# Tuning a minibinder against a bacterial discoidin domain

Our target is a bacterial discoidin domain-containing protein, possibly just one domain of it.

Target sequence: MLSRGKPVTVSSVEPGSAHAAANAVDGNTTTRWGSAYADPQWISVDLGASRTLDRVRLTWEAAYARAYQVQVSPDNVTWSPVHTTTTGDGGVDDIAISATGRYLRVQCTQRALPAYGYSLWELEVHGS

Our starting binder, 83 residues long: SVKKGFDIVFYLIKNSKDYAAIINLLDIVIKKLGAVDKDYENQIKELKKDKNISEEKRKKKLMNTYELGQRIYEKKEEEIKNQ

Backbone model:
């Protein structure tokens, strides 16, 4: 587990909520990150150093992403896609990847619930 | 109570394969809130019509709809507290 307790930045947090970015990496499946109700939205974790990444596990809340892309970056500026879906169905997405990077981002482009935003219970990044 | 109803639904999702009964119970609990939510209405309709899907996929859809119900309940509770 490379992501637990690491610094996280997000495109937004649902206004007036306690659904902060850090909730996605705190290991507590009763806390969640929740975005503003708009597209697109993203969540990025700084792993602290360049790492070899082999797995991403996303635990979605009800307001999951129908369409999203998992991306990696050496500098939090230039992003390379490592997984893309337009048929997200919520719950747990357990994704095998093969990448090297310091930053991992989930960029969400289509909300499953149009009246809501995006929300994750957990974002797990695995590797060495 | 509505809160107890949600707890029973959650327990049944984890411990029962009678998905039709669980779906109906969830819908009863949500309807007691008196709230209207288009996303919920669409999801519960799909759950009631779904056939020829795996047990795993049905359970996932049911959990998604349960969690949406929790959001509706939380929103309703907040509205009551504020007025």

The site consists mostly of the target's loops, including Arg32, Tyr37, Ala62 to Tyr64, Asp89 to Gly91 and Leu113 to Tyr116, with Glu61 and Trp121 on strands. The binder meets it with its fourth helix, its third helix and a loop. Every structure and outcome here is computed, and none has been confirmed by experiment. Mutations are always in the binder.

## Phe10→Lys and Asp39→Glu

Phe10, in the first helix, has no lasting target contact. Asp39, in the third, rests against the target's Leu113 and hydrogen-bonds to the Ala115 backbone.

This pair is expected to strengthen the complex, so we keep it. Glu39 retains those contacts and also lies against the target's Ala115 and Tyr116, while Lys10 stays clear. Glutamate's extra reach may help, though the two mutations aren't separated.

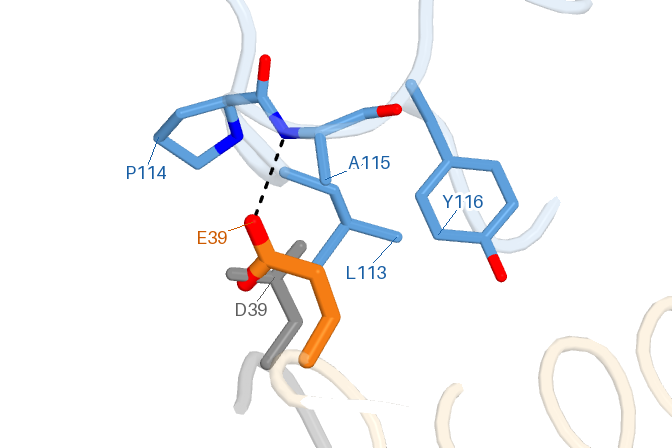
Asp39→Glu beside the target's Leu113 to Tyr116, with the old side chain gray, the new one orange and target residues blue. Here and below, any dashes link polar atoms that lie close in one sampled model; only those that persist from model to model count as bonds in the text.

## Glu39→Leu and Glu74→Gly

Glu39 holds the target's Leu113–Tyr116 loop, and Glu74, in the fourth helix, only grazes its Arg32.

This form is predicted to grip far less tightly than the best design so far, with no reliable placement on the target. Leucine's side chain cannot hydrogen-bond, and glycine tends to loosen helices. Either could be responsible.

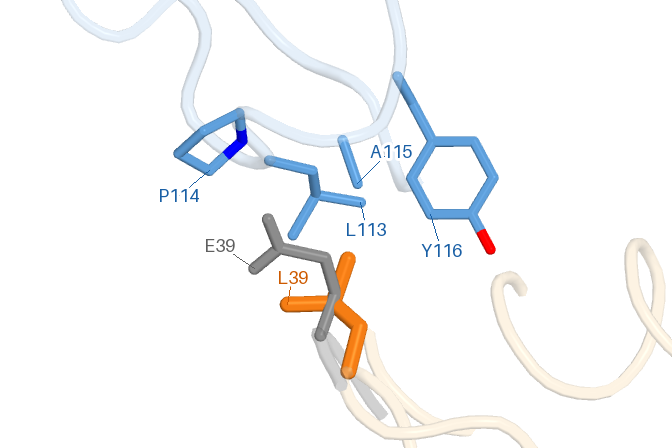
Glu39→Leu with the target's Leu113 to Tyr116.

## Glu39→Lys and Lys60→Gln

Glu39 bonds to the target's Ala115 backbone. Lys60, in the fourth helix, touches the target's Asp89 and Gly90 and forms a salt bridge with Asp89.

With these installed, we expect a much inferior binder, and no trustworthy complex emerges. Reversing one charge and removing another plausibly disturbs both attachment points.

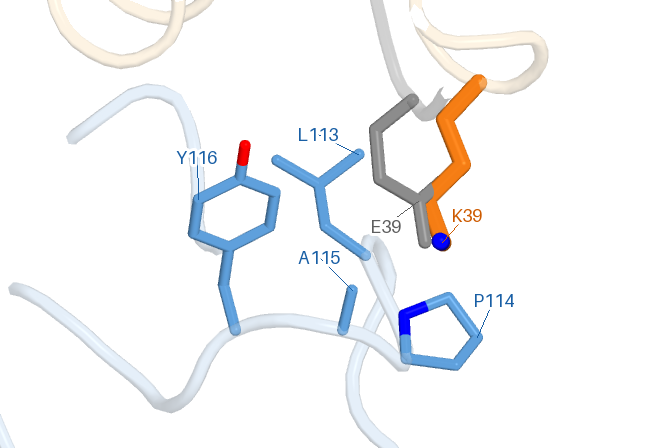
Glu39→Lys with the target's Leu113 to Tyr116.

## Glu39→Asp and Lys75→Pro

Here Glu39, against the target's Leu113–Tyr116 loop, returns to aspartate. Lys75, in the fourth helix, makes no consistent target contact.

According to the prediction, this variant binds far worse than the best design so far and finds no definite position. The starting design docks with Asp39, so suspicion falls on proline, which could kink the main binding helix.

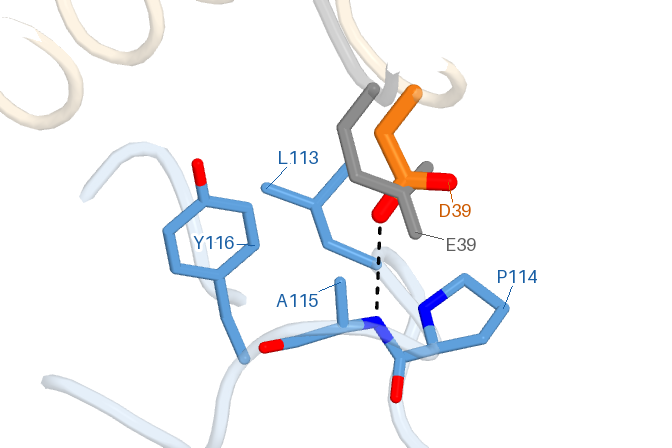
Glu39→Asp with the target's Leu113 to Tyr116.

## Glu39→Val and Arg71→Gln

Alongside Glu39 and its loop contacts, we now change Arg71. From the fourth helix, it forms a salt bridge with the target's Glu61 and leans on Tyr116, close to the like-charged Arg32.

The pair is expected to weaken the complex greatly, leaving the binder's placement uncertain. Valine cannot supply the hydrogen bond, nor glutamine the salt bridge, and both losses may matter.

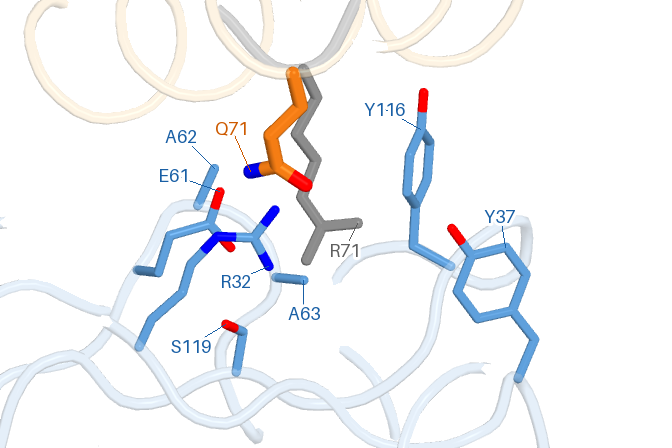
Arg71→Gln, laid onto the earlier design's pose, with the target's Arg32, Tyr37, Glu61 and Tyr116.

## Glu67→Leu

Glu67, in the fourth helix, touches the target's Ala62 and Trp121, hydrogen-bonding to the backbone of the first and to the second. It also sits near the target's negatively charged Glu61.

The Leu67 form is predicted to grip more tightly, and we carry it forward. Leucine simply nestles against Ala62. Relief from charge repulsion apparently outweighs the lost hydrogen bonds, so a polar contact needs judging together with its neighbors.

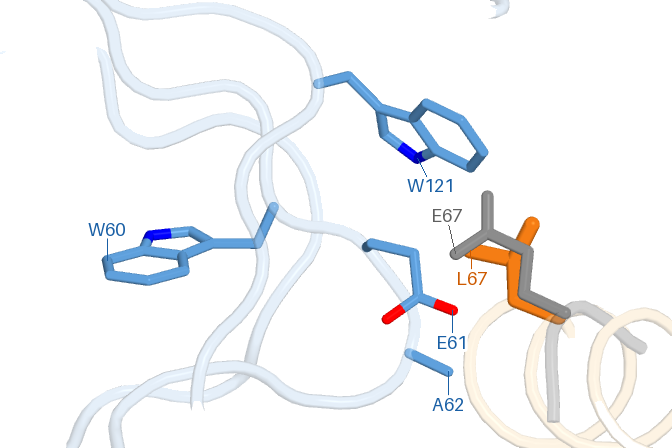
Glu67→Leu with the target's Trp60, Glu61, Ala62 and Trp121.

## Lys60→Ala

Lys60 now lies against the target's Asp89, still paired with it by charge.

With alanine installed, the modelled binder is far inferior and has no dependable docking. This single mutation shows that the position matters, probably because a methyl group can neither reach nor bond to Asp89.

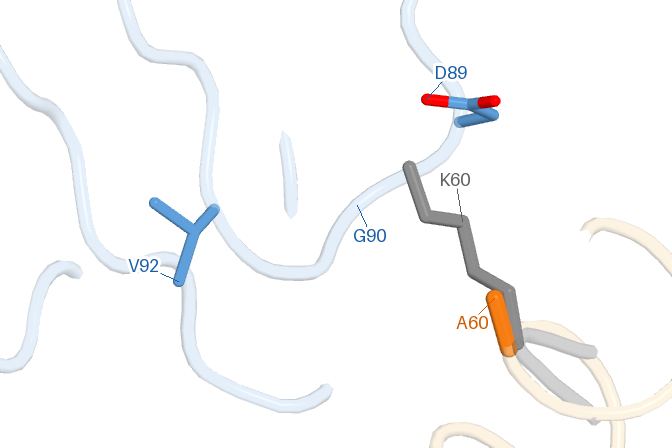
Lys60→Ala, laid onto the earlier design's pose, with the target's Asp89, Gly90 and Val92.

## Leu67→Tyr, Leu68→Asp and Arg71→Tyr

All three sit in the fourth helix. Leu67 meets the target's Ala62, Leu68 its Leu113 and Tyr116, and Arg71 its Glu61 and Tyr116.

The prediction has this variant binding far worse than the best design so far, with no credible arrangement. A charge against a hydrophobic patch, bulky rings and a missing salt bridge are all possible causes.

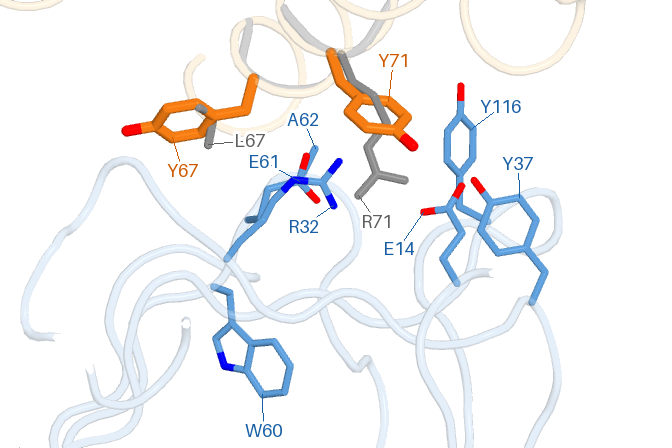
Arg71→Tyr and Leu67→Tyr, laid onto the earlier design's pose, with target residues including Arg32, Glu61, Ala62 and Tyr116.

## Lys60→Asn and Ile72→Leu

Lys60 pairs with the target's Asp89, while Ile72, farther along the helix, just brushes its Tyr116.

These mutations are expected to leave the complex about as strong, and we don't adopt them. Asn60 hydrogen-bonds to the Asp89 backbone, Leu72 still only skims Tyr116, and the binder's Arg71 gains a hydrogen bond to the target's Tyr37. Another polar contact can apparently stand in for the salt bridge, at least in this combination.

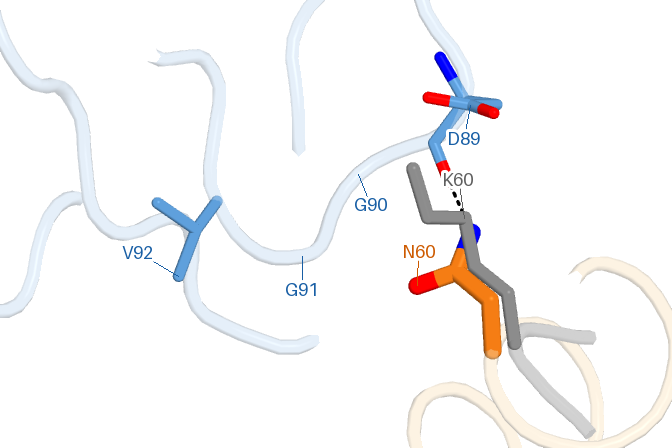
Lys60→Asn with the target's Asp89 to Val92.

## Phe6→Leu, Arg58→Met and Glu77→Met

Phe6 is in the first helix, Arg58 and Glu77 in the fourth. None regularly touches the target.

This form is predicted to grip more tightly and becomes the best design so far. The new side chains also stay off the target, though the binder's Arg71 hydrogen-bonds to the target's Tyr37. That bond appeared in the previous variant without an overall gain, so the contacts don't really explain this result.

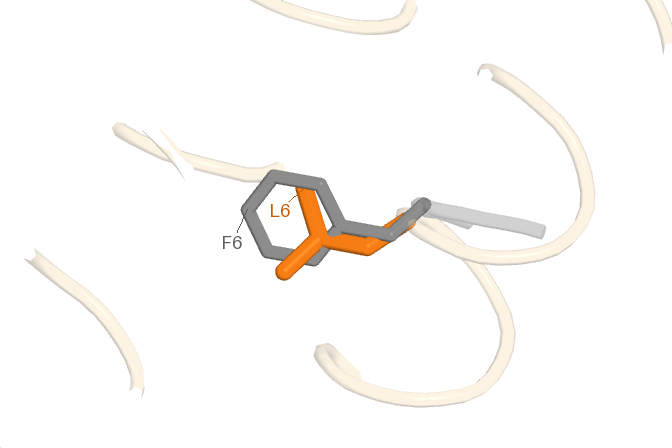
Phe6→Leu, with no target residue close enough to be drawn.

## Lys60→Met and Leu67→Phe

Lys60 makes its salt bridge with the target's Asp89, and Leu67 now contacts both Glu61 and Ala62.

With this pair installed, the computed binder is much inferior. Met60 touches the target's Asp89 and Gly91 without any polar bond, and Phe67 extends to Trp121. Added contact doesn't rescue it: the lost bridge, the larger ring or both may be costly.

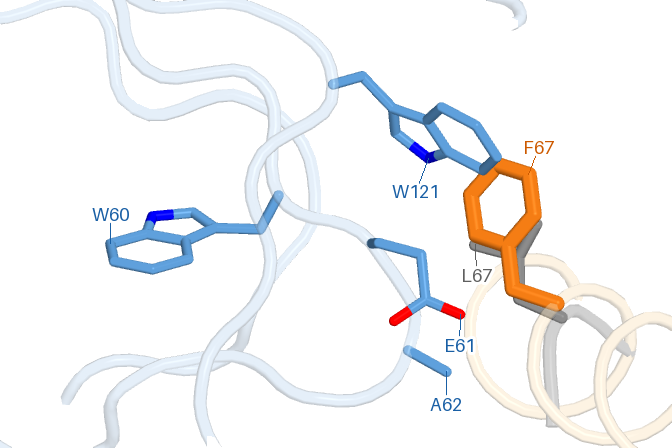
Leu67→Phe with the target's Trp60, Glu61, Ala62 and Trp121.

## Asp37→Tyr

Asp37, in a binder loop, sits against the target's Tyr116 and hydrogen-bonds to it.

According to the prediction, this variant binds far worse than the best design so far. The new tyrosine scarcely reaches Tyr116, and the binder's Glu39 loses its hold on the target's Ala115 and Tyr116, backbone hydrogen bond included. The small aspartate seems to help seat its neighbor too.

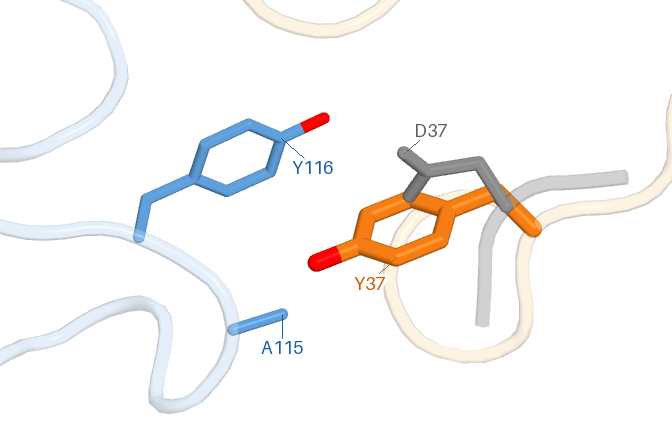
Asp37→Tyr with the target's Ala115 and Tyr116.

## Leu68→Phe and Arg71→Lys

Leu68 fits against the target's Leu113 and Tyr116. Arg71 engages its Glu61, Tyr37 and Tyr116.

These conservative-looking swaps are expected to weaken the complex sharply, and no convincing docking remains. Lysine keeps the charge but lacks arginine's flat, multiply bonding tip, while phenylalanine may crowd the patch. We can't apportion the blame.

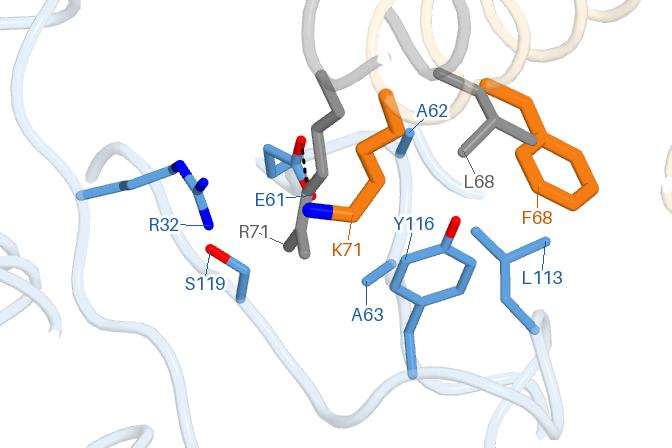
Arg71→Lys and Leu68→Phe with target residues including Arg32, Glu61, Leu113 and Tyr116.

## Glu39→Val, Leu67→Tyr and Arg71→Asn

Glu39 holds the target's Leu113–Tyr116 loop, Leu67 meets its Glu61 and Ala62, and Arg71 links its Glu61 and Tyr37.

This form is predicted to grip far less tightly, without settling into a clear position. Valine and the short, neutral asparagine probably cannot replace those polar links, and tyrosine may be too large.

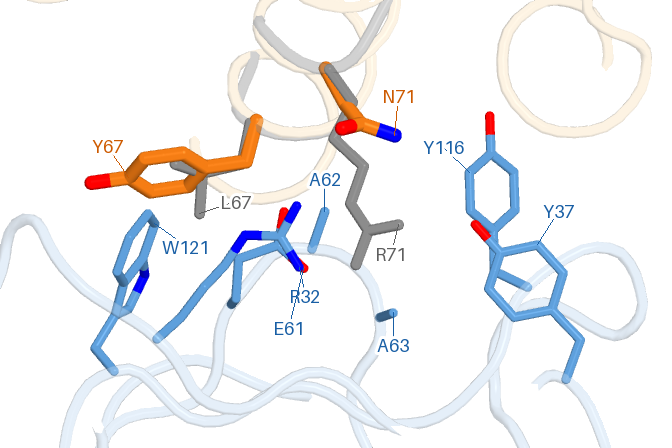
Arg71→Asn and Leu67→Tyr, laid onto the earlier design's pose, with target residues including Tyr37, Glu61, Ala62 and Trp121.

## Leu67→Ile

Leu67 rests on the target's Glu61 and Ala62, and here we swap it for its isomer.

With isoleucine installed, we expect an inferior binder. It touches the same residues, but the binder's Arg71 loses its hydrogen bond to the target's Tyr37. Branching closer to the backbone may shift how the helix sits, suggesting that shape matters as well as hydrophobicity.

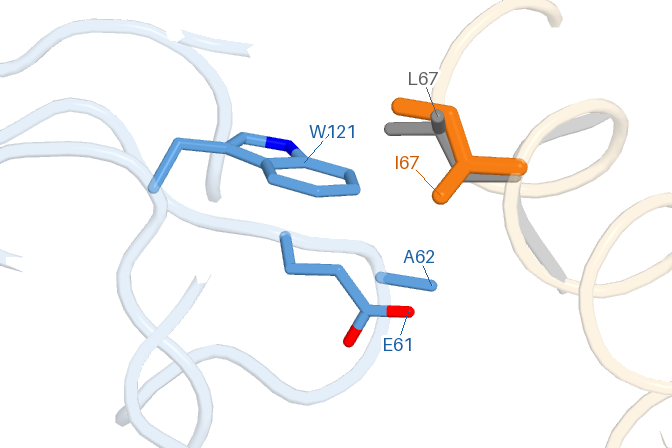
Leu67→Ile with the target's Glu61, Ala62 and Trp121.

## Glu39→Gln, Leu68→Val and Arg71→Gln

Glu39, Leu68 and Arg71 all contact the target's Tyr116. Glu39 also bonds to its Ala115 backbone, and Arg71 to its Glu61 and Tyr37.

The prediction puts binding far below that of the best design so far, with no reliable complex. Neutralizing both charges while shortening the leucine probably erodes the surface around Tyr116, though no mutation is isolated.

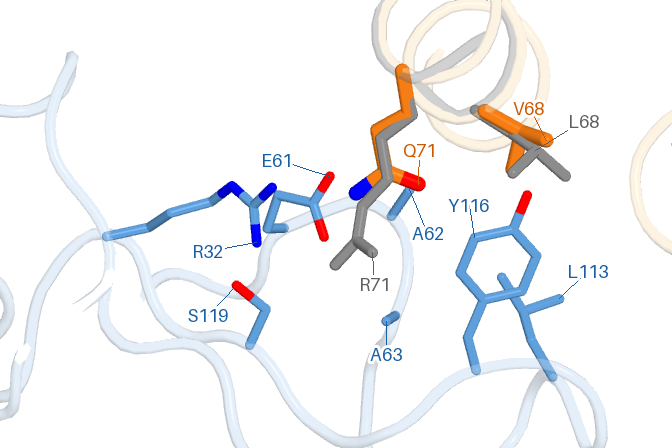
Arg71→Gln and Leu68→Val, laid onto the earlier design's pose, with target residues including Arg32, Glu61, Leu113 and Tyr116.

## What this target wants from a binder

The best design overall carries Phe6→Leu, Phe10→Lys, Asp39→Glu, Arg58→Met, Glu67→Leu and Glu77→Met. It is predicted to bind far better than the starting design, with a confidently modelled interface.

Its sequence: SVKKGLDIVKYLIKNSKDYAAIINLLDIVIKKLGAVDKEYENQIKELKKDKNISEEKMKKKLMNTYLLGQRIYEKKMEEIKNQ

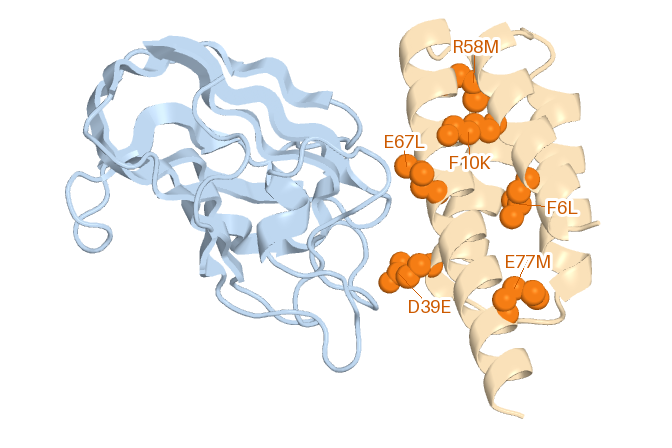
The whole final complex, with the target pale blue, the binder pale orange and side chains that differ from the start as orange spheres.

The predictions favor surrounding the target's Tyr116 with a small hydrogen-bonding Asp37, a Glu39 that reaches the Ala115 backbone, and a hydrophobic Leu68 that also covers Leu113. They favor an arginine at binder position 71 to link the target's Glu61 and Tyr37. The evidence for positions 39, 68 and 71 comes only from combined mutations.

Beside the target's Glu61 and Ala62, they prefer leucine at binder position 67 over glutamate or isoleucine. At the target's Asp89, they favor a polar partner at position 60, lysine or possibly asparagine. The binder's Asn64, never varied, also bonds to the Asp89 backbone and touches the target's Tyr64.

They disfavor a negative charge beside the target's Glu61, tyrosine at binder position 37 and alanine at 60. More tentatively, they argue against aromatic rings at 67, 68 or 71, and against proline or glycine within the main binding helix.